Designing a minibinder against a MarR family regulator

How can a small helical protein hold a surface that is partly oily, partly charged and partly exposed loop? That is the problem posed by this site on a MarR family transcriptional regulator from Thermoplasmatales. Aromatic side chains offer nonpolar surface to cover, while charged and polar groups need new partners if they are to give up water.

The target sequence, which may be one domain of the protein: MITTPKSYEVWKEFIKTWKIWYRASEKNLINLGISTVEYRILKNLYERGPLPMIELANINMVTQGWITGVVDKMEKNGYVKRDRSQNDRRVINISITEKGIEFFKHIAELHLNYIDMTLQDFTDYDMNEMIKLLQRVQENVNKLSE

The starting binder, 74 residues long: MSEEARERLRRRLREIRRLFRAKREAEGDDDEEDLETFERLARRLEAAIEDAESDQDGKNVDASLSFLHFFALT

Modelled complex:
């Protein structure tokens, strides 16, 4: 019989939790009428302003051809538009429209409420302790990667 | 993107699929939602590998393969 170290148990529980949250988050967004990729596009455009198509592809880790199709759909729905960059007229940026902003804010509010519900029986103390422990893991990993 | 680089991505996807199946068999896991999610993502990546044109596309696909590999770890 092989005994699993406690550290490996922690690792497996983290991965399992992340997979469960990812699937739940994806389903919640679909029920709200938007894909995860579309949500990330609106979020990044809202927070960072206009971005070129290639940057949206990189952020989402997809091909430029694929992201172009998603953006075309979002443009047809009125959520985004193409603009020429003020700094370089050869660059075409994607920007969020007023309709897109209204939609994103609505979805973001409902999505944040969903995340809150997944931790509804946690106290602020519990959540703060979890954050501290996760940050300690991040620090240890970063030091080993140096 | 070179055909050599494309074949490397194909091999990586095949390895990740093999790892996922081996894990499920070894653990007797029948989580149908996990399987459905993995296969959907794997099929999307398979298509992306064939559609990739630039070296940057290849890098983005490779990053997404790392994400899919994450699913195979549990």
């Amino acid at each position: 019989m092989i005994t699993t170290p406690k550290s490996y148990e922690v690792w497996k529980e983290f991965i399992k939790t992340w997979k469960i949250w990812y699937r739940a988050s994806e389903k919640n967004l679909i029920n709200l009428g938007i894909s995860t990729v579309e949500y990330r596009i609106l979020k990044n455009l809202y927070e960072r302003g206009p971005l070129p198509m290639i940057e949206l592809a990189n952020i989402n880790m997809v091909t430029q051809g694929w992201i172009t199709g998603v953006v075309d759909k979002m443009e047809k729905n009125g959520y985004v538009k193409r603009d020429r960059s003020q700094n370089d007229r050869r660059v075409i940026n994607i920007s969020i429209t007023e309709k897109g902003i209204e939609f994103f804010k609505h979805i973001a509010e409902l999505h944040l409420n969903y995340i809150d519900m997944t931790l509804q029986d946690f106290t602020d103390y519990d959540m703060n302790e979890m954050i501290k422990l996760l940050q300690r893991v991040q620090e240890n990993v970063n030091k080993l990667s140096e | 993107m070179s055909e050599e680089a494309r074949e490397r991505l194909r091999r990586r996807l095949r390895e990740i699929r093999r790892l996922f199946r081996a894990k499920r068999e070894a653990e007797g896991d029948d989580d149908e939602e996990d399987l459905e999610t993995f296969e959907r993502l794997a099929r999307r990546l398979e298509a992306a590998i064939e559609d990739a044109e630039s070296d940057q596309d290849g890098k983005n696909v490779d990053a997404s393969l790392s994400f899919l590999h994450f699913f195979a770890l549990t």

Nothing here is measured in a laboratory: structures and effects on binding alike are computed predictions.

At the outset, binder helix 2 faces target K19, R23, E26 and K27 with charged side chains. Helix 3 runs from target N58 and the M61–T63 loop to target I15, W18 and Y22. Each round alters the best design so far, called the incumbent. Substitutions are always in the binder, and target residues are identified as such.

1. Q: What does F67W, a larger ring in helix 3, do?
A: It is predicted to be tolerated, with no real gain, so the incumbent stays. F67 lies against target W18 and Y22. Tryptophan keeps W18 but trades Y22 for target M61, while binder F71 loses touch with W18. The extra bulk seems merely to redistribute the packing.

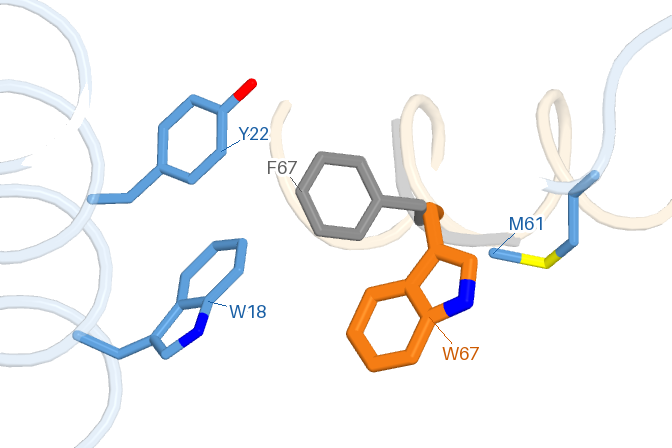
F67W beside target W18, Y22 and M61, with the old side chain gray, the new one orange and target residues blue. Only one of the repeated predictions is pictured each time, with dashes for its possible hydrogen bonds; the description keeps to bonds found in a majority of the models.

2. Q: How does A63K+T74N, in helix 3 and the terminal loop, fare?
A: Computed binding goes up, and both substitutions enter the incumbent. Lysine, like alanine, rests on target M61, and its longer chain may cover more of it. N74 keeps threonine's contact with target I15 and now hydrogen-bonds to target K19 through its backbone. Binder D31 loses its salt bridge to target R23. These contacts do not clearly explain the gain.

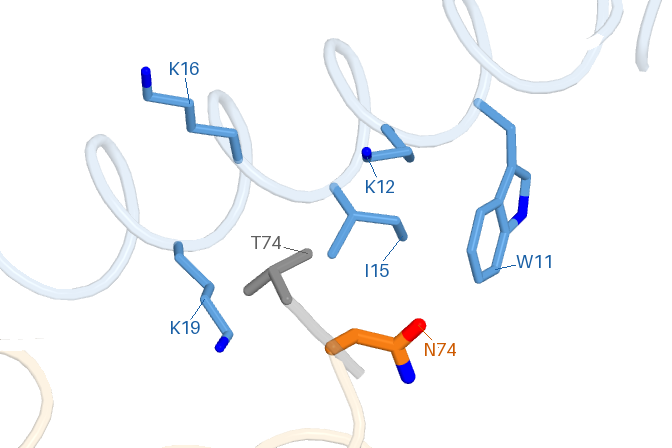
T74N near target I15, K16 and K19.

3. Q: What follows from V61K+S64A+F71M, all in helix 3?
A: The set is predicted to be severely damaging and is dropped. No reliable complex emerges, so only the old contacts can guide us. V61 grazes target T63, S64 hydrogen-bonds to the backbone of target M61, and F71 lies against target K19. The added charge or either lost group could be responsible.

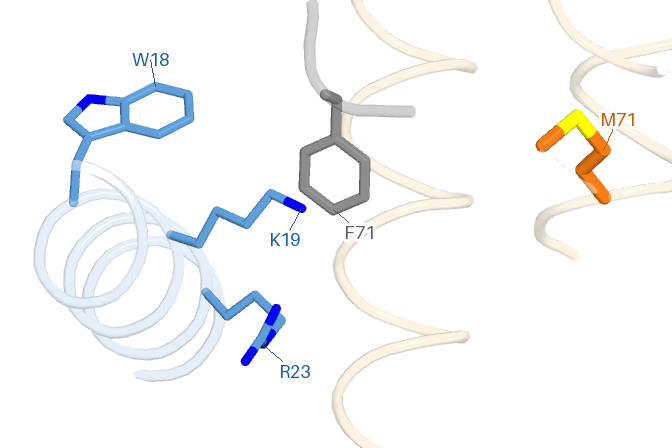
F71M, overlaid on the earlier design's pose, with target W18, K19 and R23.

4. Q: What about L41Q+S64A+F71Y, spanning helices 2 and 3?
A: This is predicted to be advantageous, and all three are kept. Where leucine only brushes target Y22, glutamine hydrogen-bonds to it. Y71 retains target K19, adds packing on target W18 and hydrogen-bonds to target R23, while binder D31 regains its salt bridge. The new polar groups plausibly suit this mixed aromatic and charged surface, though neither is tested alone. A64 gives up serine's bond to the target M61 backbone, so that loss alone is unlikely to explain round 3.

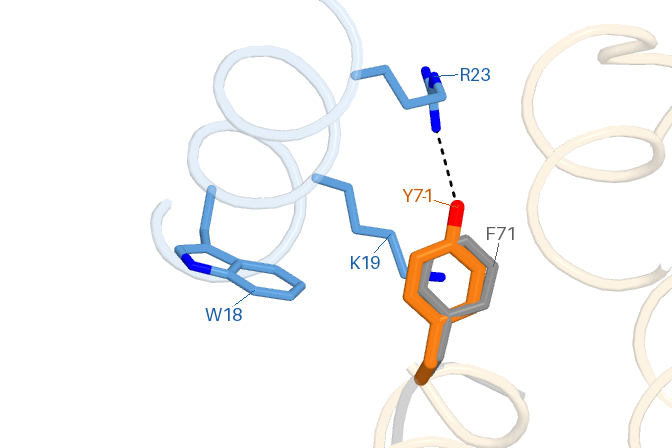
F71Y with target W18, K19 and R23.

5. Q: Does N60P+F70W in helix 3 help or hurt?
A: It is expected to hurt badly and is rejected. Proline still touches target M61 and V62 but loses asparagine's hydrogen bonds to target N58 and the V62 backbone. Binder Q56 and Y71 lose hydrogen bonds too. W70 keeps target I15 while exchanging W11 for W18. The lost bonds and proline's tendency to distort a helix are likely causes, although the tryptophan may contribute.

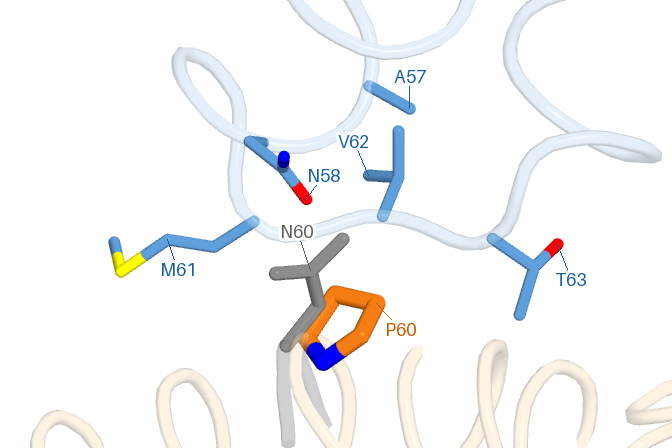
N60P beside target N58, M61 and V62.

6. Q: How does D34T+K63R+N74R, touching both helices and the tail, compare?
A: Computed binding goes down sharply, and the incumbent stands. The variant has no dependable placement. In the incumbent, D34 forms salt bridges with target K19 and R23, K63 covers target M61, and N74 touches target I15. Removing an acid and adding an arginine near a basic patch may be unfavorable together.

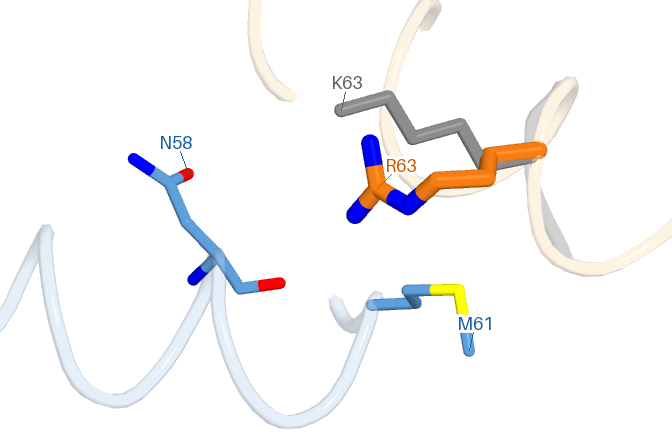
K63R, superimposed on the earlier design's pose, near target N58 and M61.

7. Q: And D34I+K63R+F67L, in helices 2 and 3?
A: The combination is predicted to be tolerated but does not displace the incumbent. Isoleucine forfeits D34's salt bridges, and binder D31, T37 and Y71 lose contacts with target R23, though binder E36 now pairs with it. R63 adds a hydrogen bond to the target N58 backbone, and both R63 and L67 preserve packing on target M61. Gains may offset losses. D34's charge is evidently dispensable here, which shifts suspicion in round 6 toward N74R or threonine itself.

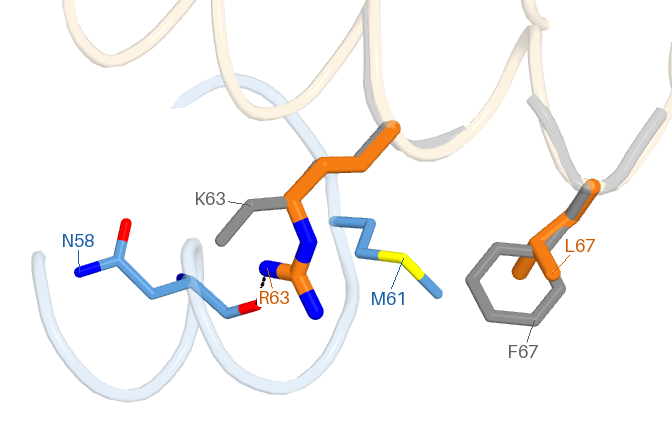
K63R and F67L with target N58 and M61.

8. Q: What is the effect of D34E+N60Y+F67D, across the same helices?
A: It is far inferior by the score and is discarded. No trustworthy pose is found. Glutamate preserves the charge facing target K19 and R23, so the other substitutions look more suspect. Tyrosine replaces the compact amide that bonds to target N58 and V62, and aspartate puts a charge where phenylalanine meets nonpolar target M61.

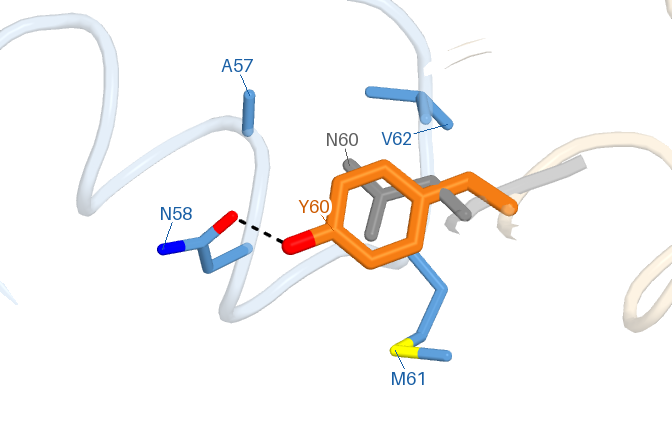
N60Y among target A57, N58, M61 and V62.

9. Q: What happens with D57H+A64L in helix 3?
A: The pair is predicted to be highly damaging and is not kept. The model cannot place this binder with confidence. D57 sits against target T63 and hydrogen-bonds to the target Q64 backbone, a role histidine may fill poorly. Leucine might also crowd target M61, which A64 only skims.

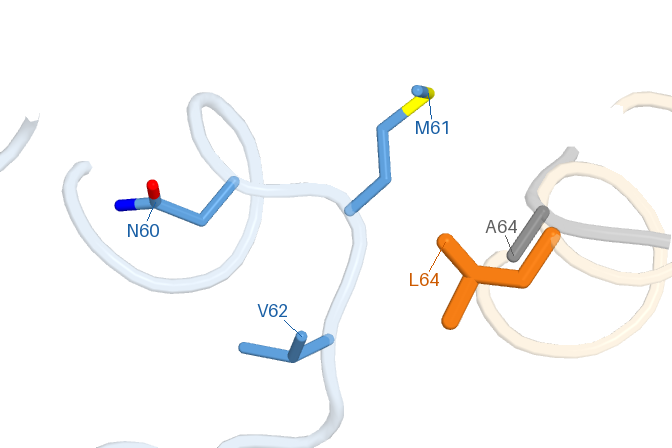
A64L near target N60, M61 and V62.

10. Q: Where does N60L+Y71F, also in helix 3, leave the design?
A: Computed binding falls steeply, so the incumbent remains. No convincing complex forms. Y71F removes the hydroxyl near target R23, but earlier designs dock with phenylalanine there, making N60L the likelier cause. Leucine is close to asparagine in size yet, like proline, lacks the amide to bond with target N58 and V62.

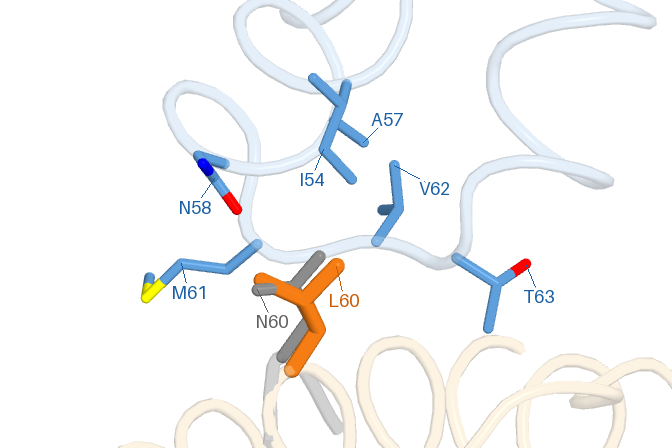
N60L with target N58, M61, V62 and T63.

11. Q: What comes of Q41I in helix 2 together with Q56Y+D57T in helix 3?
A: These are expected to hurt greatly and are set aside. The binder's position becomes uncertain. The original residues hydrogen-bond to target Y22, N58 and the Q64 backbone, respectively. Disturbing them all at once may be too costly, but the blame cannot be divided.

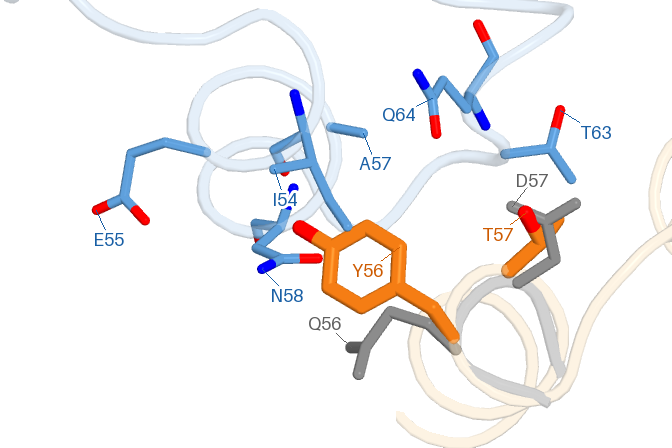
Q56Y and D57T, laid over the earlier design's pose, near target I54, N58, T63 and Q64.

12. Q: How does E33Y+K63P, one substitution in each interface helix, perform?
A: It is much inferior by the score and goes no further. No reliable pose is available to inspect. Tyrosine cannot reproduce E33's salt bridges with target R23 and K27. Proline replaces the lysine on target M61 and, lacking a backbone NH, may kink helix 3.

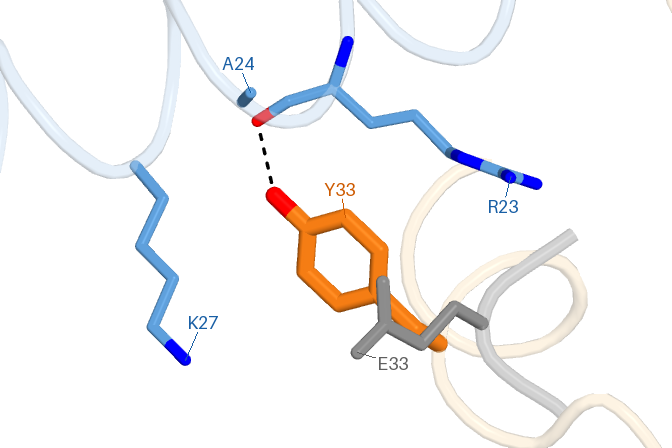
E33Y near target R23, A24 and K27.

13. Q: What does F70A, late in helix 3, do by itself?
A: Computed binding goes down, and phenylalanine stays. Its ring lies against target W11 and I15, whereas alanine makes no lasting contact. Because the substitution is isolated, it supports the inference that covering this nonpolar patch matters.

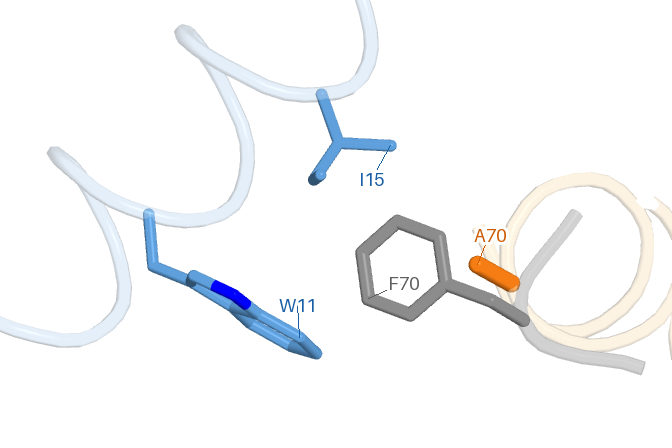
F70A with target W11 and I15.

14. Q: What is the verdict on R44F+D57G+F67V, in helices 2 and 3?
A: The set is predicted to be damaging and is left behind. F44 packs against target V62 and W66, where arginine only grazes V37 and W66, and V67 keeps target M61. Glycine, however, loses D57's contacts with target T63 and Q64 and may loosen the helix. That probably outweighs any benefit of the new ring.

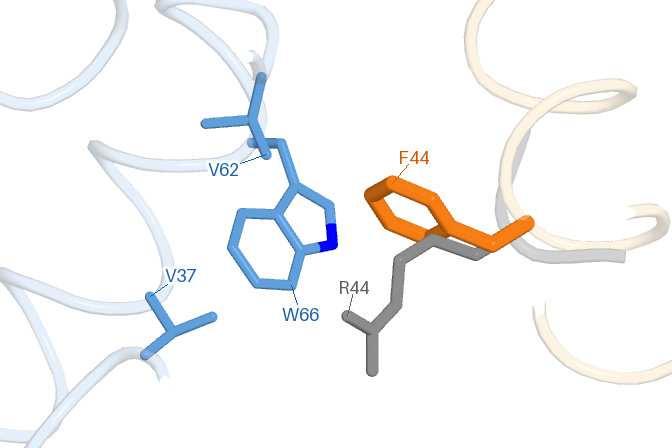
R44F among target V37, V62 and W66.

15. Q: How does Q56K+A64R in helix 3 turn out?
A: It is expected to hurt, leaving the incumbent unchanged. Lysine loses glutamine's hydrogen bond to target N58 and only brushes that residue and target I54. Arginine, despite its length, makes just glancing contact with target M61 and V62. A bond seems to be lost with little in return.

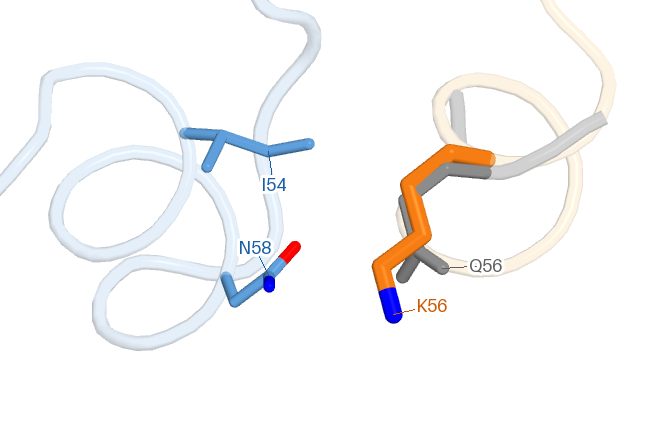
Q56K beside target I54 and N58.

16. Q: What does A48N in helix 2 do?
A: It is superior by the score and joins the incumbent. Alanine scarcely reaches target T63. Asparagine packs against target V62, T63 and W66 and hydrogen-bonds to both the side chain and backbone of T63. Binder Q56 also gains contact with target I54, although Y71 loses its bond to target R23. A short amide appears well matched to the loop's exposed polar groups.

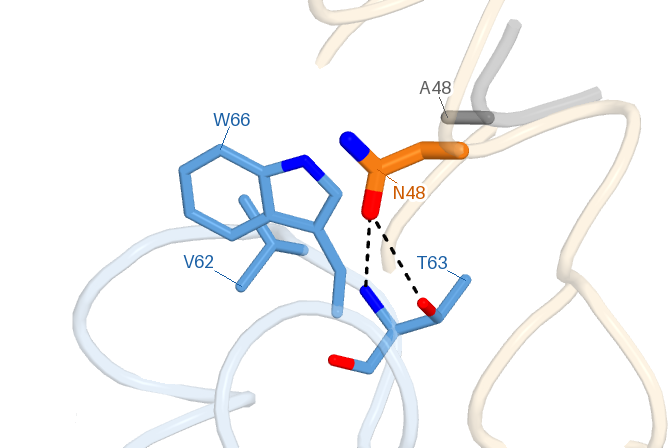
A48N with target V62, T63 and W66.

17. Q: What results from R40M+D57L+Y71D, in helices 2 and 3?
A: Computed binding drops heavily, and none is retained. The complex can no longer be modelled confidently. Methionine cannot form R40's salt bridge with target E26, leucine lacks D57's acceptor for the target Q64 backbone, and aspartate removes the ring against target W18 and K19. Any of these could matter.

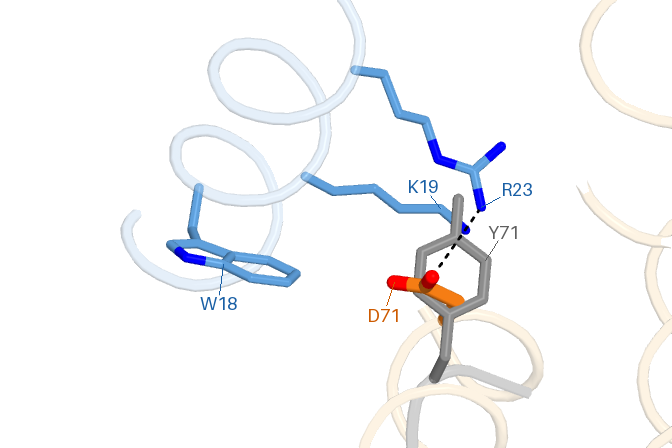
Y71D near target W18, K19 and R23.

18. Q: How does F67L in helix 3 fare alone?
A: Computed binding is essentially unchanged, so F67 stays. In this incumbent, phenylalanine has no persistent target contact. Leucine touches target M61, and binder D34 adds packing on target R23, without evident benefit. As with tryptophan in round 1, the position seems flexible about nonpolar shape.

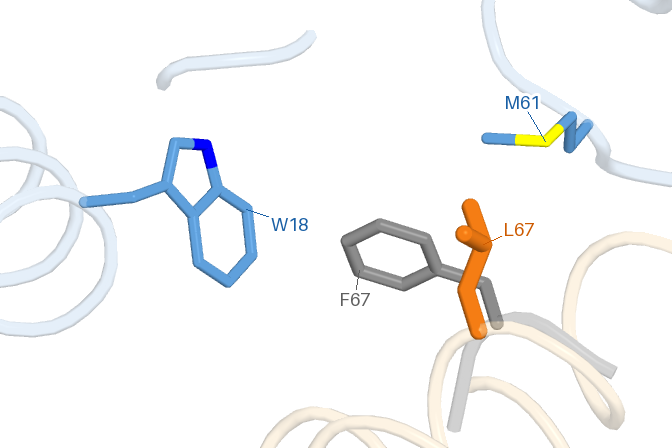
F67L with target W18 and M61.

19. Q: What does E33A+Q41S in helix 2 change?
A: It is predicted to be tolerated, with no advantage, and is not adopted. E33 by now only packs against target R23, and alanine weakens that contact. Serine loses Q41's hydrogen bond to target Y22, while binder R40 packs more against target E26. Neither original side chain appears essential, which cautions against crediting round 4 to Q41.

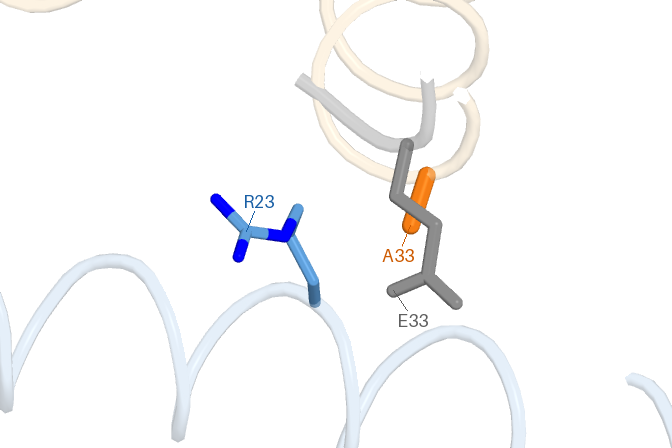
E33A beside target R23.

The best design overall is the incumbent from round 16, carrying L41Q+A48N+A63K+S64A+F71Y+T74N. It is predicted to bind far better than the start, with a confidently modelled interface.

Its sequence: MSEEARERLRRRLREIRRLFRAKREAEGDDDEEDLETFERQARRLEANIEDAESDQDGKNVDKALSFLHFYALN

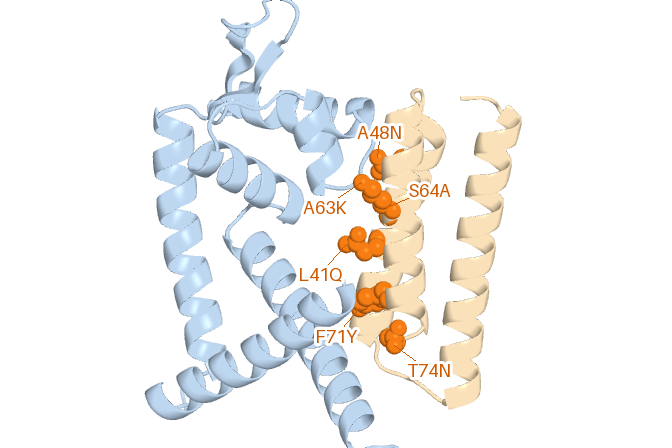
The final complex, with the target pale blue, the binder pale orange and side chains that differ from the start as orange spheres.

What does this target want? The predictions favor short polar side chains around its loop: binder N48 at target T63, N60 at target N58 and V62, D57 at the target Q64 backbone, and Q56 at target N58. They also favor a large nonpolar residue at binder 70, covering target W11 and I15. Only positions 48 and 70 have support from single substitutions. Every variant replacing Q56, D57 or N60 fares worse, but always alongside other changes.

The favored design also has an aromatic ring at binder 71 against target W18 and K19, lysine at 63 on target M61, and asparagine at 74 on target I15. Its acids face target K19 and R23, and binder R40 pairs with target E26, although binder E33, D34 and Q41 each prove replaceable in some combination. Binder 67 accepts phenylalanine, tryptophan or leucine. The predictions argue against shrinking F70 and, less directly, against proline in helix 3, bulky residues at 64, acids at 67 or 71, and giving up the hydrogen bonds around the target loop.